# Side-chain replacements in a nanobody against a YcfA family protein

This site on a YcfA family protein mixes greasy and charged side chains along one helical stretch. A binder has to cover the hydrocarbon without stranding the neighbouring charges away from water.

Target sequence: MPAWKAIKWRELVIFLKEAGFEGPYSGGKHQYLVKGELKLTIPNPHEADISIGLLSKILKQAHISRDEWEKL

Starting nanobody: QVQLQESGGGLVQAGGSLKLSCTASGLTDFIIRMGWFRQIARKKREFVASIHTVRGTTNYLDSVKGRFIISRDDAKNTLYLQMNSLKPEDTAVYYCAALVNAKYSLERGEADYWGQGTQVTVSS

Computed backbone of the complex, before any changes:
């Protein structure tokens, strides 16, 4: 299960895909995933972890609660 | 796309051990699950073992549980199957498989990519 902590970009994408998102797709400065009409912006890939603060923001935009995230 | 290449097959006496490898190349970043299947002569390909590439959770065919160990080296994009206490009934062509589609299940025989297979022969 993904923990509520900093994660790698690849791990974020894999768990979002398991949550039903498709992608990622390139949007210029950022990448995005889609689920129905929802378009979720995420950072471009790099070696640094995605901070817990940024993860929290991304999951809020994805309409994924902490409880849902931790059950993935 | 993703290419999978198995190695490590061969002839071994019953009770022996063998370790299979599968190297993934190409667009490997989004491989969600990897696993092993086998095809015994005159039978359908059957699921053997799987591993989640991030969680590390595993699943096994009941008849190999406790004898086979699936593992993965993330840095090398390499999947392993340590096969212990081998029996003649384990004789088969072993295939590596990978999933990128989150809706598929290796346990249901579904995979996006397959290797070419490696022969394992266990003599009595």
């Amino acid at each position: 299960m993904p923990a509520w902590k900093a994660i790698k970009w690849r791990e974020l994408v894999i768990f979002l895909k398991e949550a039903g998102f498709e992608g990622p797709y390139s949007g210029g400065k950022h990448q995005y995933l889609v689920k129905g009409e929802l378009k979720l912006t995420i950072p471009n890939p790099h070696e640094a972890d995605i901070s817990i603060g940024l993860l929290s923001k991304i999951l809020k935009q994805a309409h994924i609660s902490r409880d849902e995230w931790e059950k993935l | 796309q993703v290419q999978l290449q198995e190695s490590g097959g061969g002839l071994v006496q019953a009770g022996g051990s063998l370790k299979l490898s599968c190297t993934a190349s190409g667009l490997t970043d989004f491989i969600i699950r990897m696993g092993w299947f086998r095809q015994i002569a005159r039978k359908k390909r059957e699921f053997v073992a799987s591993i989640h590439t991030v969680r590390g959770t595993t699943n096994y065919l009941d008849s190999v549980k406790g004898r086979f160990i699936i593992s993965r080296d993330d840095a090398k994009n390499t999947l392993y199957l340590q096969m212990n206490s081998l029996k003649p009934e384990d004789t088969a062509v072993y295939y590596c498989a990978a999933l990128v589609n989150a809706k598929y299940s290796l346990e249901r025989g579904e995979a996006d990519y397959w290797g070419q297979g490696t022969q394992v022969t266990v003599s009595s």

All structures and binding outcomes here are computed, and none has been measured. Numbering runs sequentially along each chain, without an antibody scheme.

The target's helix presents Trp9, Arg10, Glu11, Val13, Ile14, Phe15, Lys17 and Glu18, with Met1, Pro24 and Leu72 in nearby loops. The nanobody approaches mainly through its CDR1 and CDR2 loops. Each candidate is built on the running best and compared with it.

## Tyr104→Lys, Glu107→Val, Arg108→Leu

Logged these CDR3 replacements. Predicted affinity for the target: about the same. None of these binder positions holds a steady contact before or after, which probably explains why such different chemistry is tolerated. The starting design remains the running best.

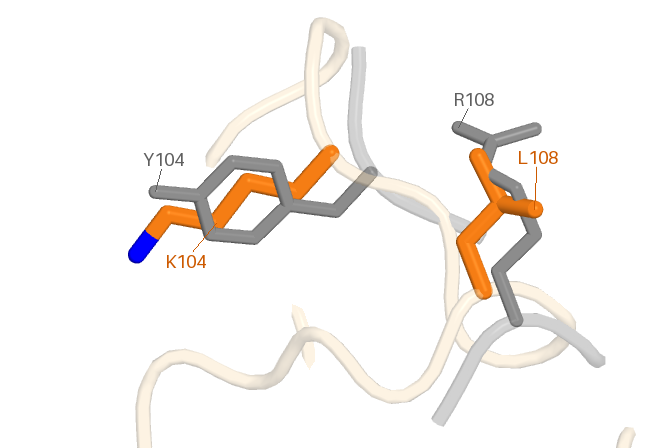
Tyr104→Lys and Arg108→Leu, with no target residue near enough to draw; close-ups show old side chains gray, new ones orange and target residues blue. Here and below, any dashes link polar atoms that lie close in one sampled model; the text goes by what most predictions agree on, which may be fewer bonds.

## Thr53→Val

In the modelled complex, this CDR2 replacement reduces affinity. Threonine hydrogen-bonds to target Arg10, whereas valine, similar in shape but lacking the hydroxyl, only grazes target Ile14. The backbone bond from binder Ile31 to Arg10 also disappears, suggesting that the hydroxyl helps organize both loops around the arginine. Thr53 stays.

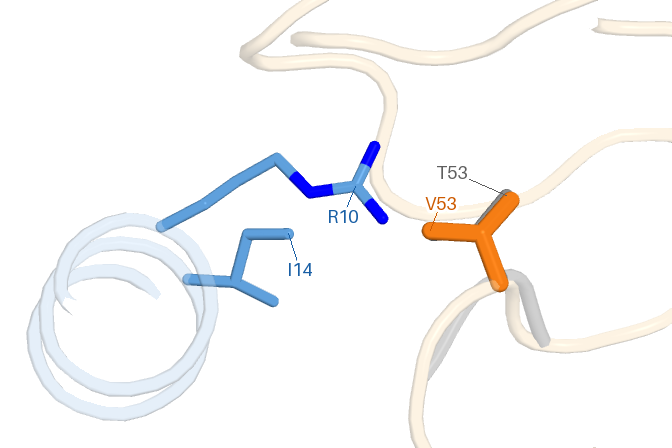
Thr53→Val beside target Arg10 and Ile14.

## Arg33→Tyr, Arg55→Lys

Status of this CDR1 and CDR2 pair: predicted affinity improved over the running best. Binder position 33 only brushes target Glu18 with either side chain. Lys55 keeps the packing on target Phe15 and adds Met1, but gives up arginine's salt bridge to Glu18 and hydrogen bond to the Leu72 backbone. These contacts do not readily explain the gain. Both replacements carry forward.

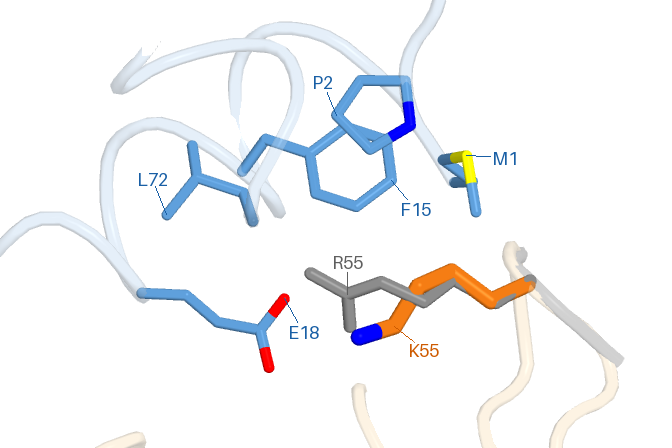
Arg55→Lys among target Met1, Phe15, Glu18 and Leu72.

## Asp29→Gln, Phe30→Glu

Logged both CDR1 replacements. Computed affinity: roughly maintained. Gln29 loses the backbone hydrogen bond that aspartate makes to target Arg10. Where Phe30 packs on target Trp9, Val13 and Pro24, glutamate lies against Trp9, Arg10, Val13 and Ile14, and its backbone bonds to Lys17. Gains may offset losses, and the ring appears dispensable. Neither replacement is kept.

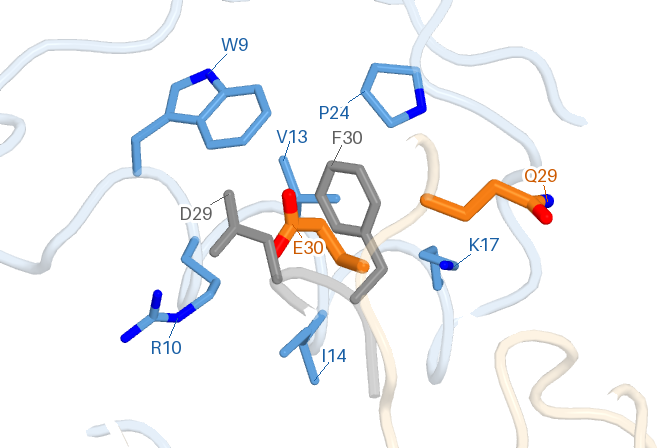
Phe30→Glu and Asp29→Gln near target Trp9, Arg10, Val13 and Lys17.

## Val54→Lys

This CDR2 variant is predicted to reduce affinity sharply. Valine packs against target Glu11, Ile14 and Phe15, while the lysine variant finds no reliable placement. A long, charged side chain probably suits this close, largely greasy spot poorly, even with a glutamate nearby. Val54 stays.

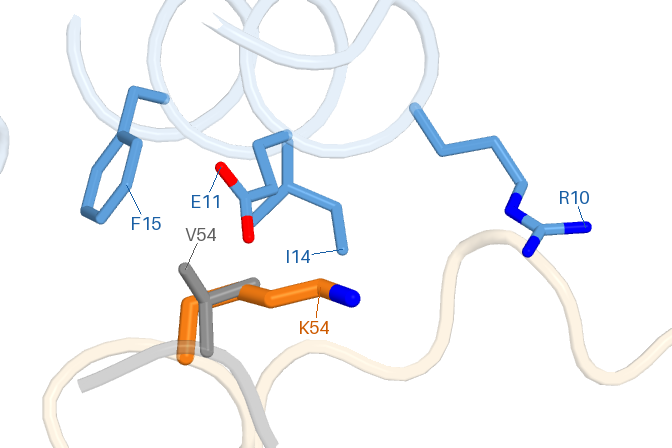
Val54→Lys by target Arg10, Glu11, Ile14 and Phe15.

## Phe30→Gly

Status of this CDR1 replacement: modelled affinity improved. Glycine gives up the ring's packing on target Trp9, Val13 and Pro24, and only skims Ile14, Lys17 and Pro24. However, binder Asp29 now packs on Trp9, and Thr53 adds a backbone hydrogen bond to target Arg10. Less bulk and a freer backbone may let the loops settle against the helix. Gly30 joins the running best.

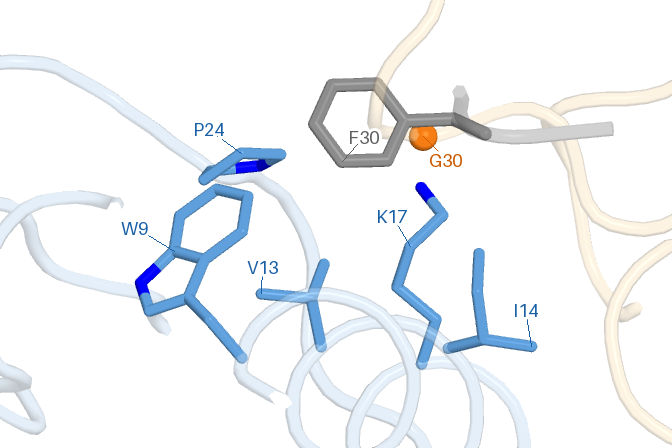
Phe30→Gly facing target Trp9, Val13, Ile14, Lys17 and Pro24.

## Ile31→Gln, Thr53→Trp, Ala102→Gln

Logged one replacement in each CDR. Predicted affinity: much worse. In the running best, binder Ile31 and Thr53 hydrogen-bond to target Arg10, and Ala102 lightly touches Lys17 and Glu18. The variant has no dependable pose. Tryptophan in place of the small hydroxyl side chain is a plausible cause, though not isolated. The set is dropped.

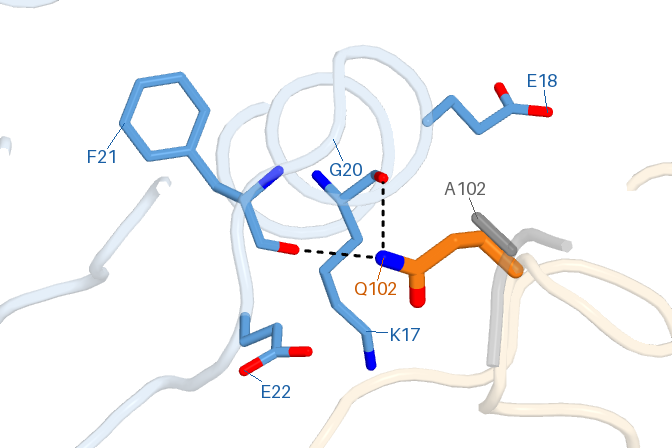
Ala102→Gln near target Lys17, Glu18 and Glu22.

## Gly30→Lys, Tyr33→Glu

For the modelled complex, this CDR1 pair is strongly affinity-reducing. No trustworthy arrangement emerges. Lysine would put positive charge near target Lys17, and glutamate negative charge near target Glu18, both at previously light contacts. Either repulsion could contribute. Gly30 and Tyr33 stay.

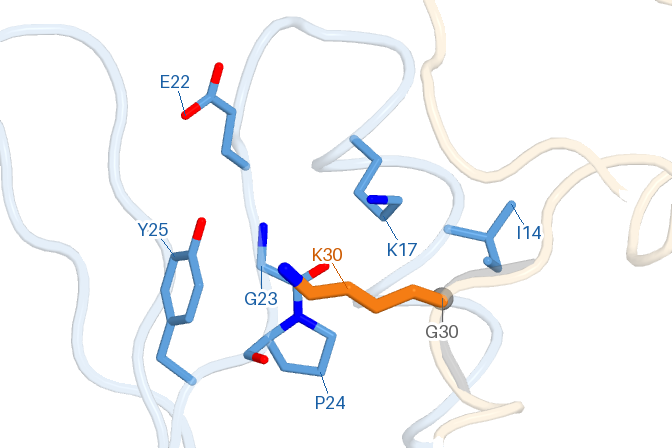
Gly30→Lys laid onto the earlier design's pose, near target Ile14, Lys17 and Pro24.

## Arg108→Gly

Status of this CDR3 replacement: expected affinity essentially retained. Neither residue makes steady contact with the target, consistent with a position outside the interface. The running best is unchanged.

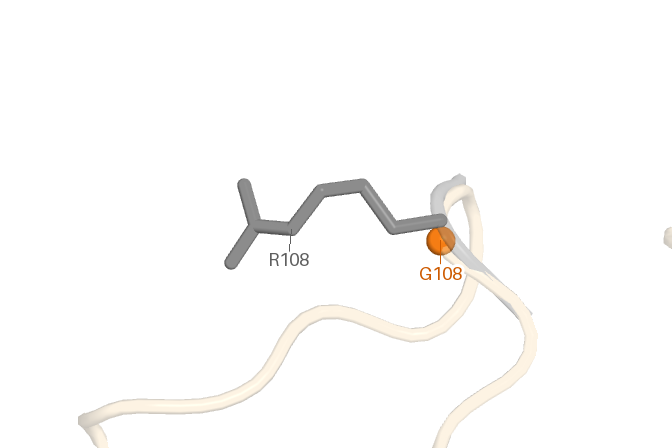
Arg108→Gly, with no target residue close enough to draw.

## Thr28→Ile, Gly30→Phe, Tyr33→Arg

Logged these CDR1 replacements. Predicted affinity: greatly worsened. Position 28 still only brushes target Arg10. Phe30 regains its original packing, Arg33 forms a salt bridge with target Glu18, and binder Lys55 and Ala102 pick up packing on Leu72 and Glu18, respectively.

Against that, binder Asp29 leaves Trp9, Ile32 leaves Lys17, and Thr53 loses its backbone bond to Arg10. How the loops sit seems to matter more than the added contacts. Nothing carries forward.

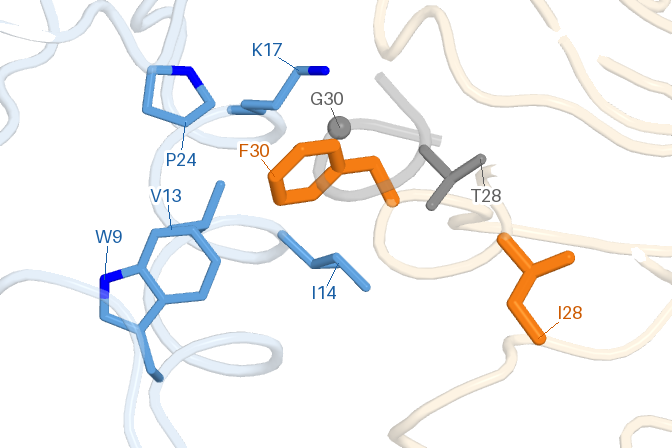
Gly30→Phe and Thr28→Ile, with target Trp9, Val13 and Pro24.

## His52→Asn, Thr53→Tyr, Ala102→Arg

This CDR2 and CDR3 combination is computed to lower affinity steeply, and its placement is uncertain. Binder His52 normally packs on and hydrogen-bonds to target Glu18, which shorter asparagine may not reach. Tyrosine holds its hydroxyl much farther out than threonine, and Arg102 brings bulk toward target Lys17. Any could be responsible, and all are set aside.

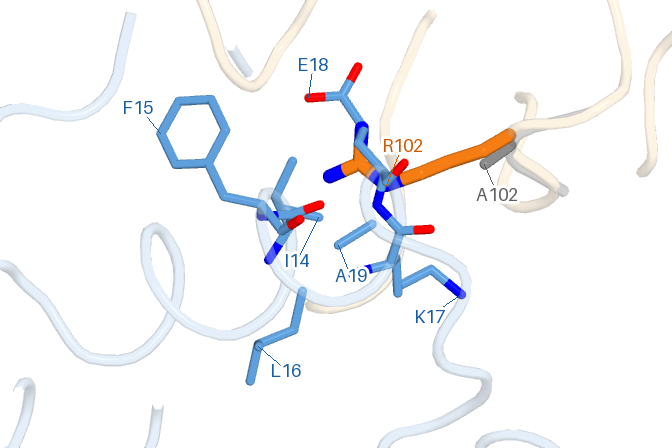
Ala102→Arg laid onto the earlier design's pose, near target Lys17 and Glu18.

## Thr28→Leu, Gly30→Val, Lys55→Tyr

Status of these CDR1 and CDR2 replacements: predicted affinity far below the running best, with no credible pose. By now binder Lys55 both packs on target Phe15 and hydrogen-bonds to the Leu72 backbone, a pairing that rigid tyrosine may not reproduce. Valine also restricts the backbone at position 30, while Leu28 alters only a marginal contact with target Arg10. None is adopted.

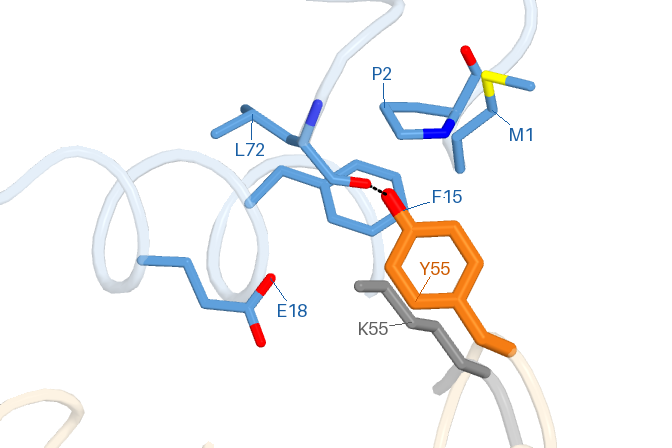
Lys55→Tyr among target Met1, Phe15, Glu18 and Leu72.

## Ile31→Ser, Val54→Asn, Ala102→Asp

Logged these replacements across the CDRs. Modelled affinity: much worse. The complex cannot be placed reliably. Asparagine would set a polar amide against target Ile14 and Phe15, aspartate would approach like-charged target Glu18, and serine removes hydrocarbon from CDR1. Their separate effects are unknown, and the running best stands.

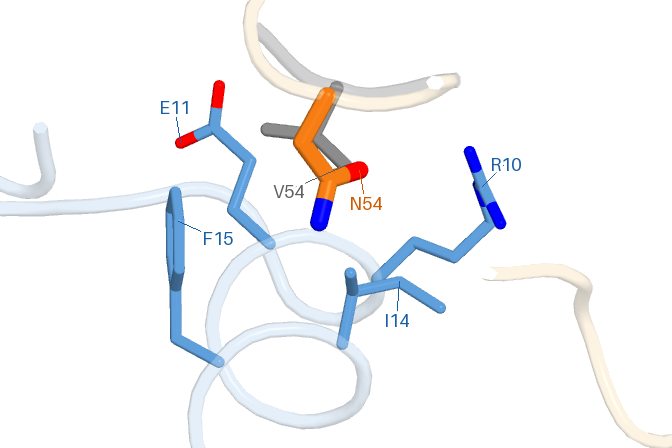
Val54→Asn laid onto the earlier design's pose, by target Glu11, Ile14 and Phe15.

## Ile31→Leu, Thr53→Ser

This CDR1 and CDR2 variant is predicted to be affinity-reducing. Leu31 preserves the backbone bond to target Arg10, but Ser53 loses threonine's hydrogen bonds and merely grazes Arg10 and Ile14. Threonine's methyl may help aim its hydroxyl, although the leucine could also contribute. Both are discarded.

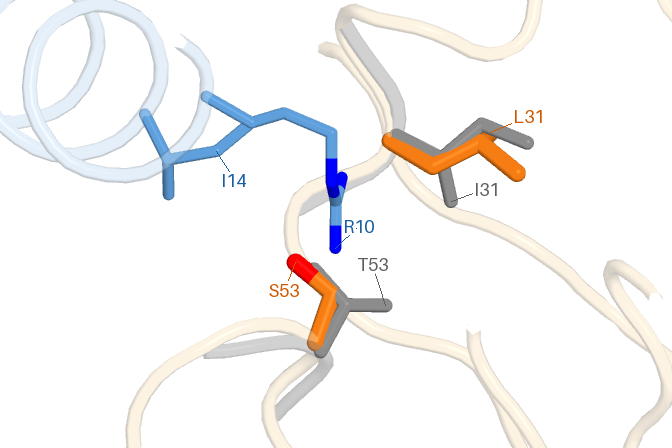
Thr53→Ser and Ile31→Leu beside target Arg10 and Ile14.

## Asp29→Asn, Ile32→Leu, Thr53→Ser

Status of this CDR1 and CDR2 set: computed affinity greatly diminished. Asn29 stays on target Trp9 but loses its backbone bond to Arg10, as does binder Ile31. Ser53 holds Arg10 only through its backbone. Leu32 keeps target Ile14 and Lys17 but loses Glu18. Conservative replacements together appear to loosen the hold on the arginine, and none is kept.

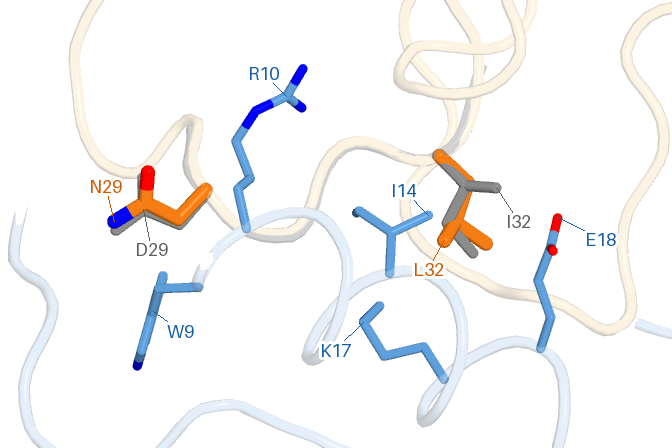
Asp29→Asn and Ile32→Leu along target Trp9, Arg10, Ile14, Lys17 and Glu18.

## Ile31→Gln, Ala102→Lys

Logged this CDR1 and CDR3 pair. Expected affinity: far worse, without a convincing pose. Binder Ile31 bonds to target Arg10 through its backbone, but its side chain may support the loop. Lysine could crowd or repel target Lys17, which alanine barely reaches. The effects cannot be separated, and the running best holds.

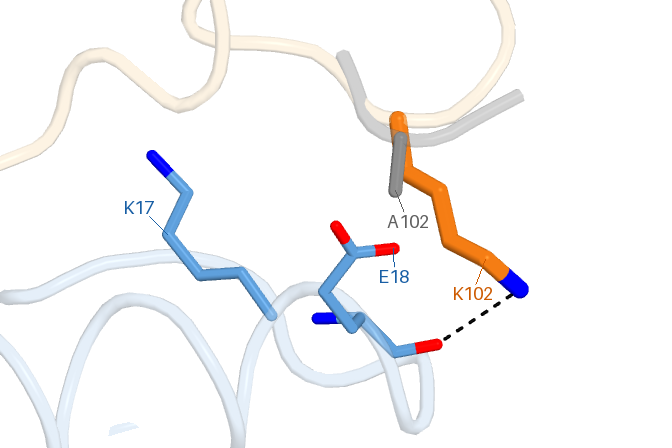
Ala102→Lys near target Lys17 and Glu18.

## Gly30→Phe, Val54→Leu

In the predicted complex, this CDR1 and CDR2 pair markedly reduces affinity. Leu54 meets the same target residues as valine, and Phe30 returns to Trp9, Val13 and Pro24. Binder Ala102 gains packing on target Glu18, and Lys103 a salt bridge to Glu22. Yet Thr53 loses its backbone bond to Arg10, as in the other candidate restoring Phe30. Extra bulk may shift the loops. Neither replacement carries forward.

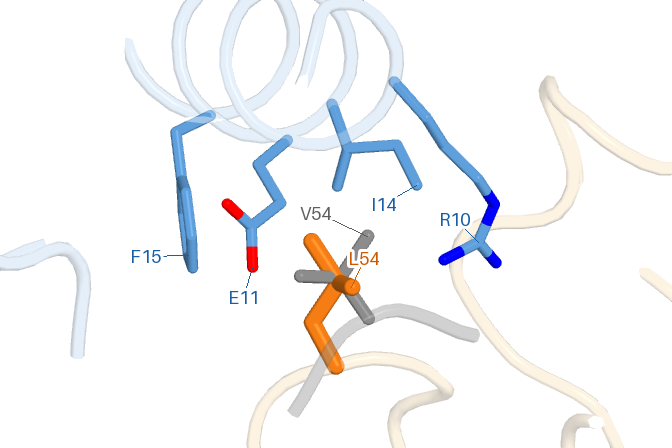
Val54→Leu against target Glu11, Ile14 and Phe15.

## Lys55→Arg, Gly56→Lys, Arg108→Gly

Status of these CDR2 and CDR3 replacements: predicted affinity improved over the running best. Arg55 keeps target Phe15 and the Leu72 backbone bond while restoring the salt bridge to Glu18, as its broad guanidinium group can serve both polar partners. Positions 56 and 108 make no steady contact, and Arg108→Gly alone is about neutral. The salt bridge is a plausible source of the gain, but Lys56 may contribute, and an earlier improvement included the opposite swap at 55. All three carry forward.

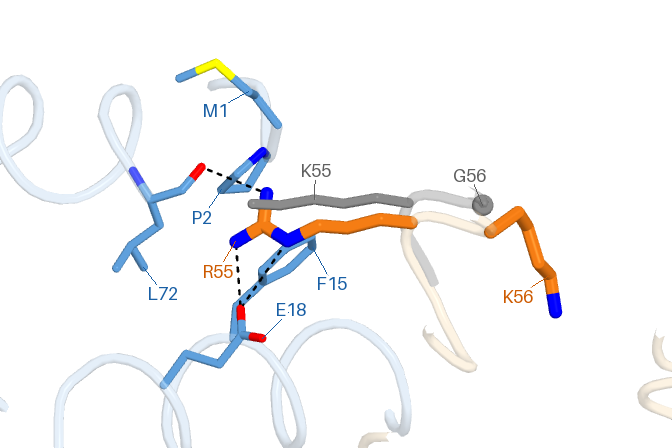
Lys55→Arg and Gly56→Lys, with target Phe15, Glu18 and Leu72.

## The resulting design

This last candidate is the overall best, with a confidently modelled interface and predicted affinity far above the start. Its net replacements are Phe30→Gly, Arg33→Tyr, Gly56→Lys and Arg108→Gly.

Final sequence: QVQLQESGGGLVQAGGSLKLSCTASGLTDGIIYMGWFRQIARKKREFVASIHTVRKTTNYLDSVKGRFIISRDDAKNTLYLQMNSLKPEDTAVYYCAALVNAKYSLEGGEADYWGQGTQVTVSS

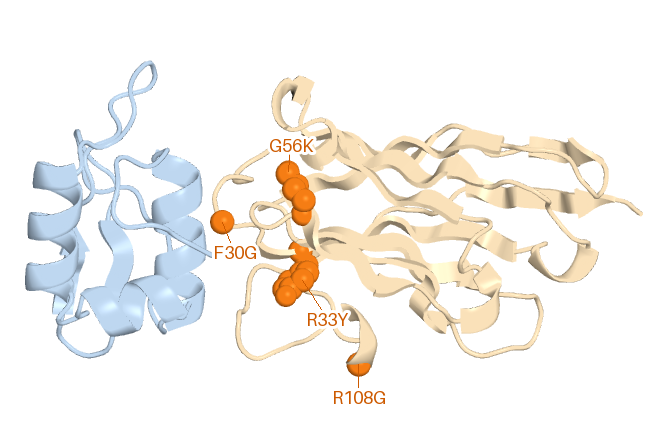
The final complex, target pale blue and binder pale orange, with side chains that differ from the start as orange spheres.

## What the target wants

The predictions favor hydrogen bonds to target Arg10 from binder Thr53 and the backbones of Asp29 and Ile31, with Asp29 also resting on Trp9. They favor compact, branched hydrocarbon along the helix: Val54 on Glu11, Ile14 and Phe15, and Ile32 on Ile14, Lys17 and Glu18. Target Glu18 pairs with binder His52 and Arg55, the latter also reaching Phe15 and the Leu72 backbone, though lysine is workable at 55. Binder Val100 adds a backbone bond to target Lys17.

Glycine is preferred at binder position 30, while 104, 107 and 108 appear tolerant. The predictions argue against replacing Thr53, putting lysine at 54 or restoring the ring at 30. Larger residues at 102 appear only in combinations that fare poorly, so alanine is the cautious choice.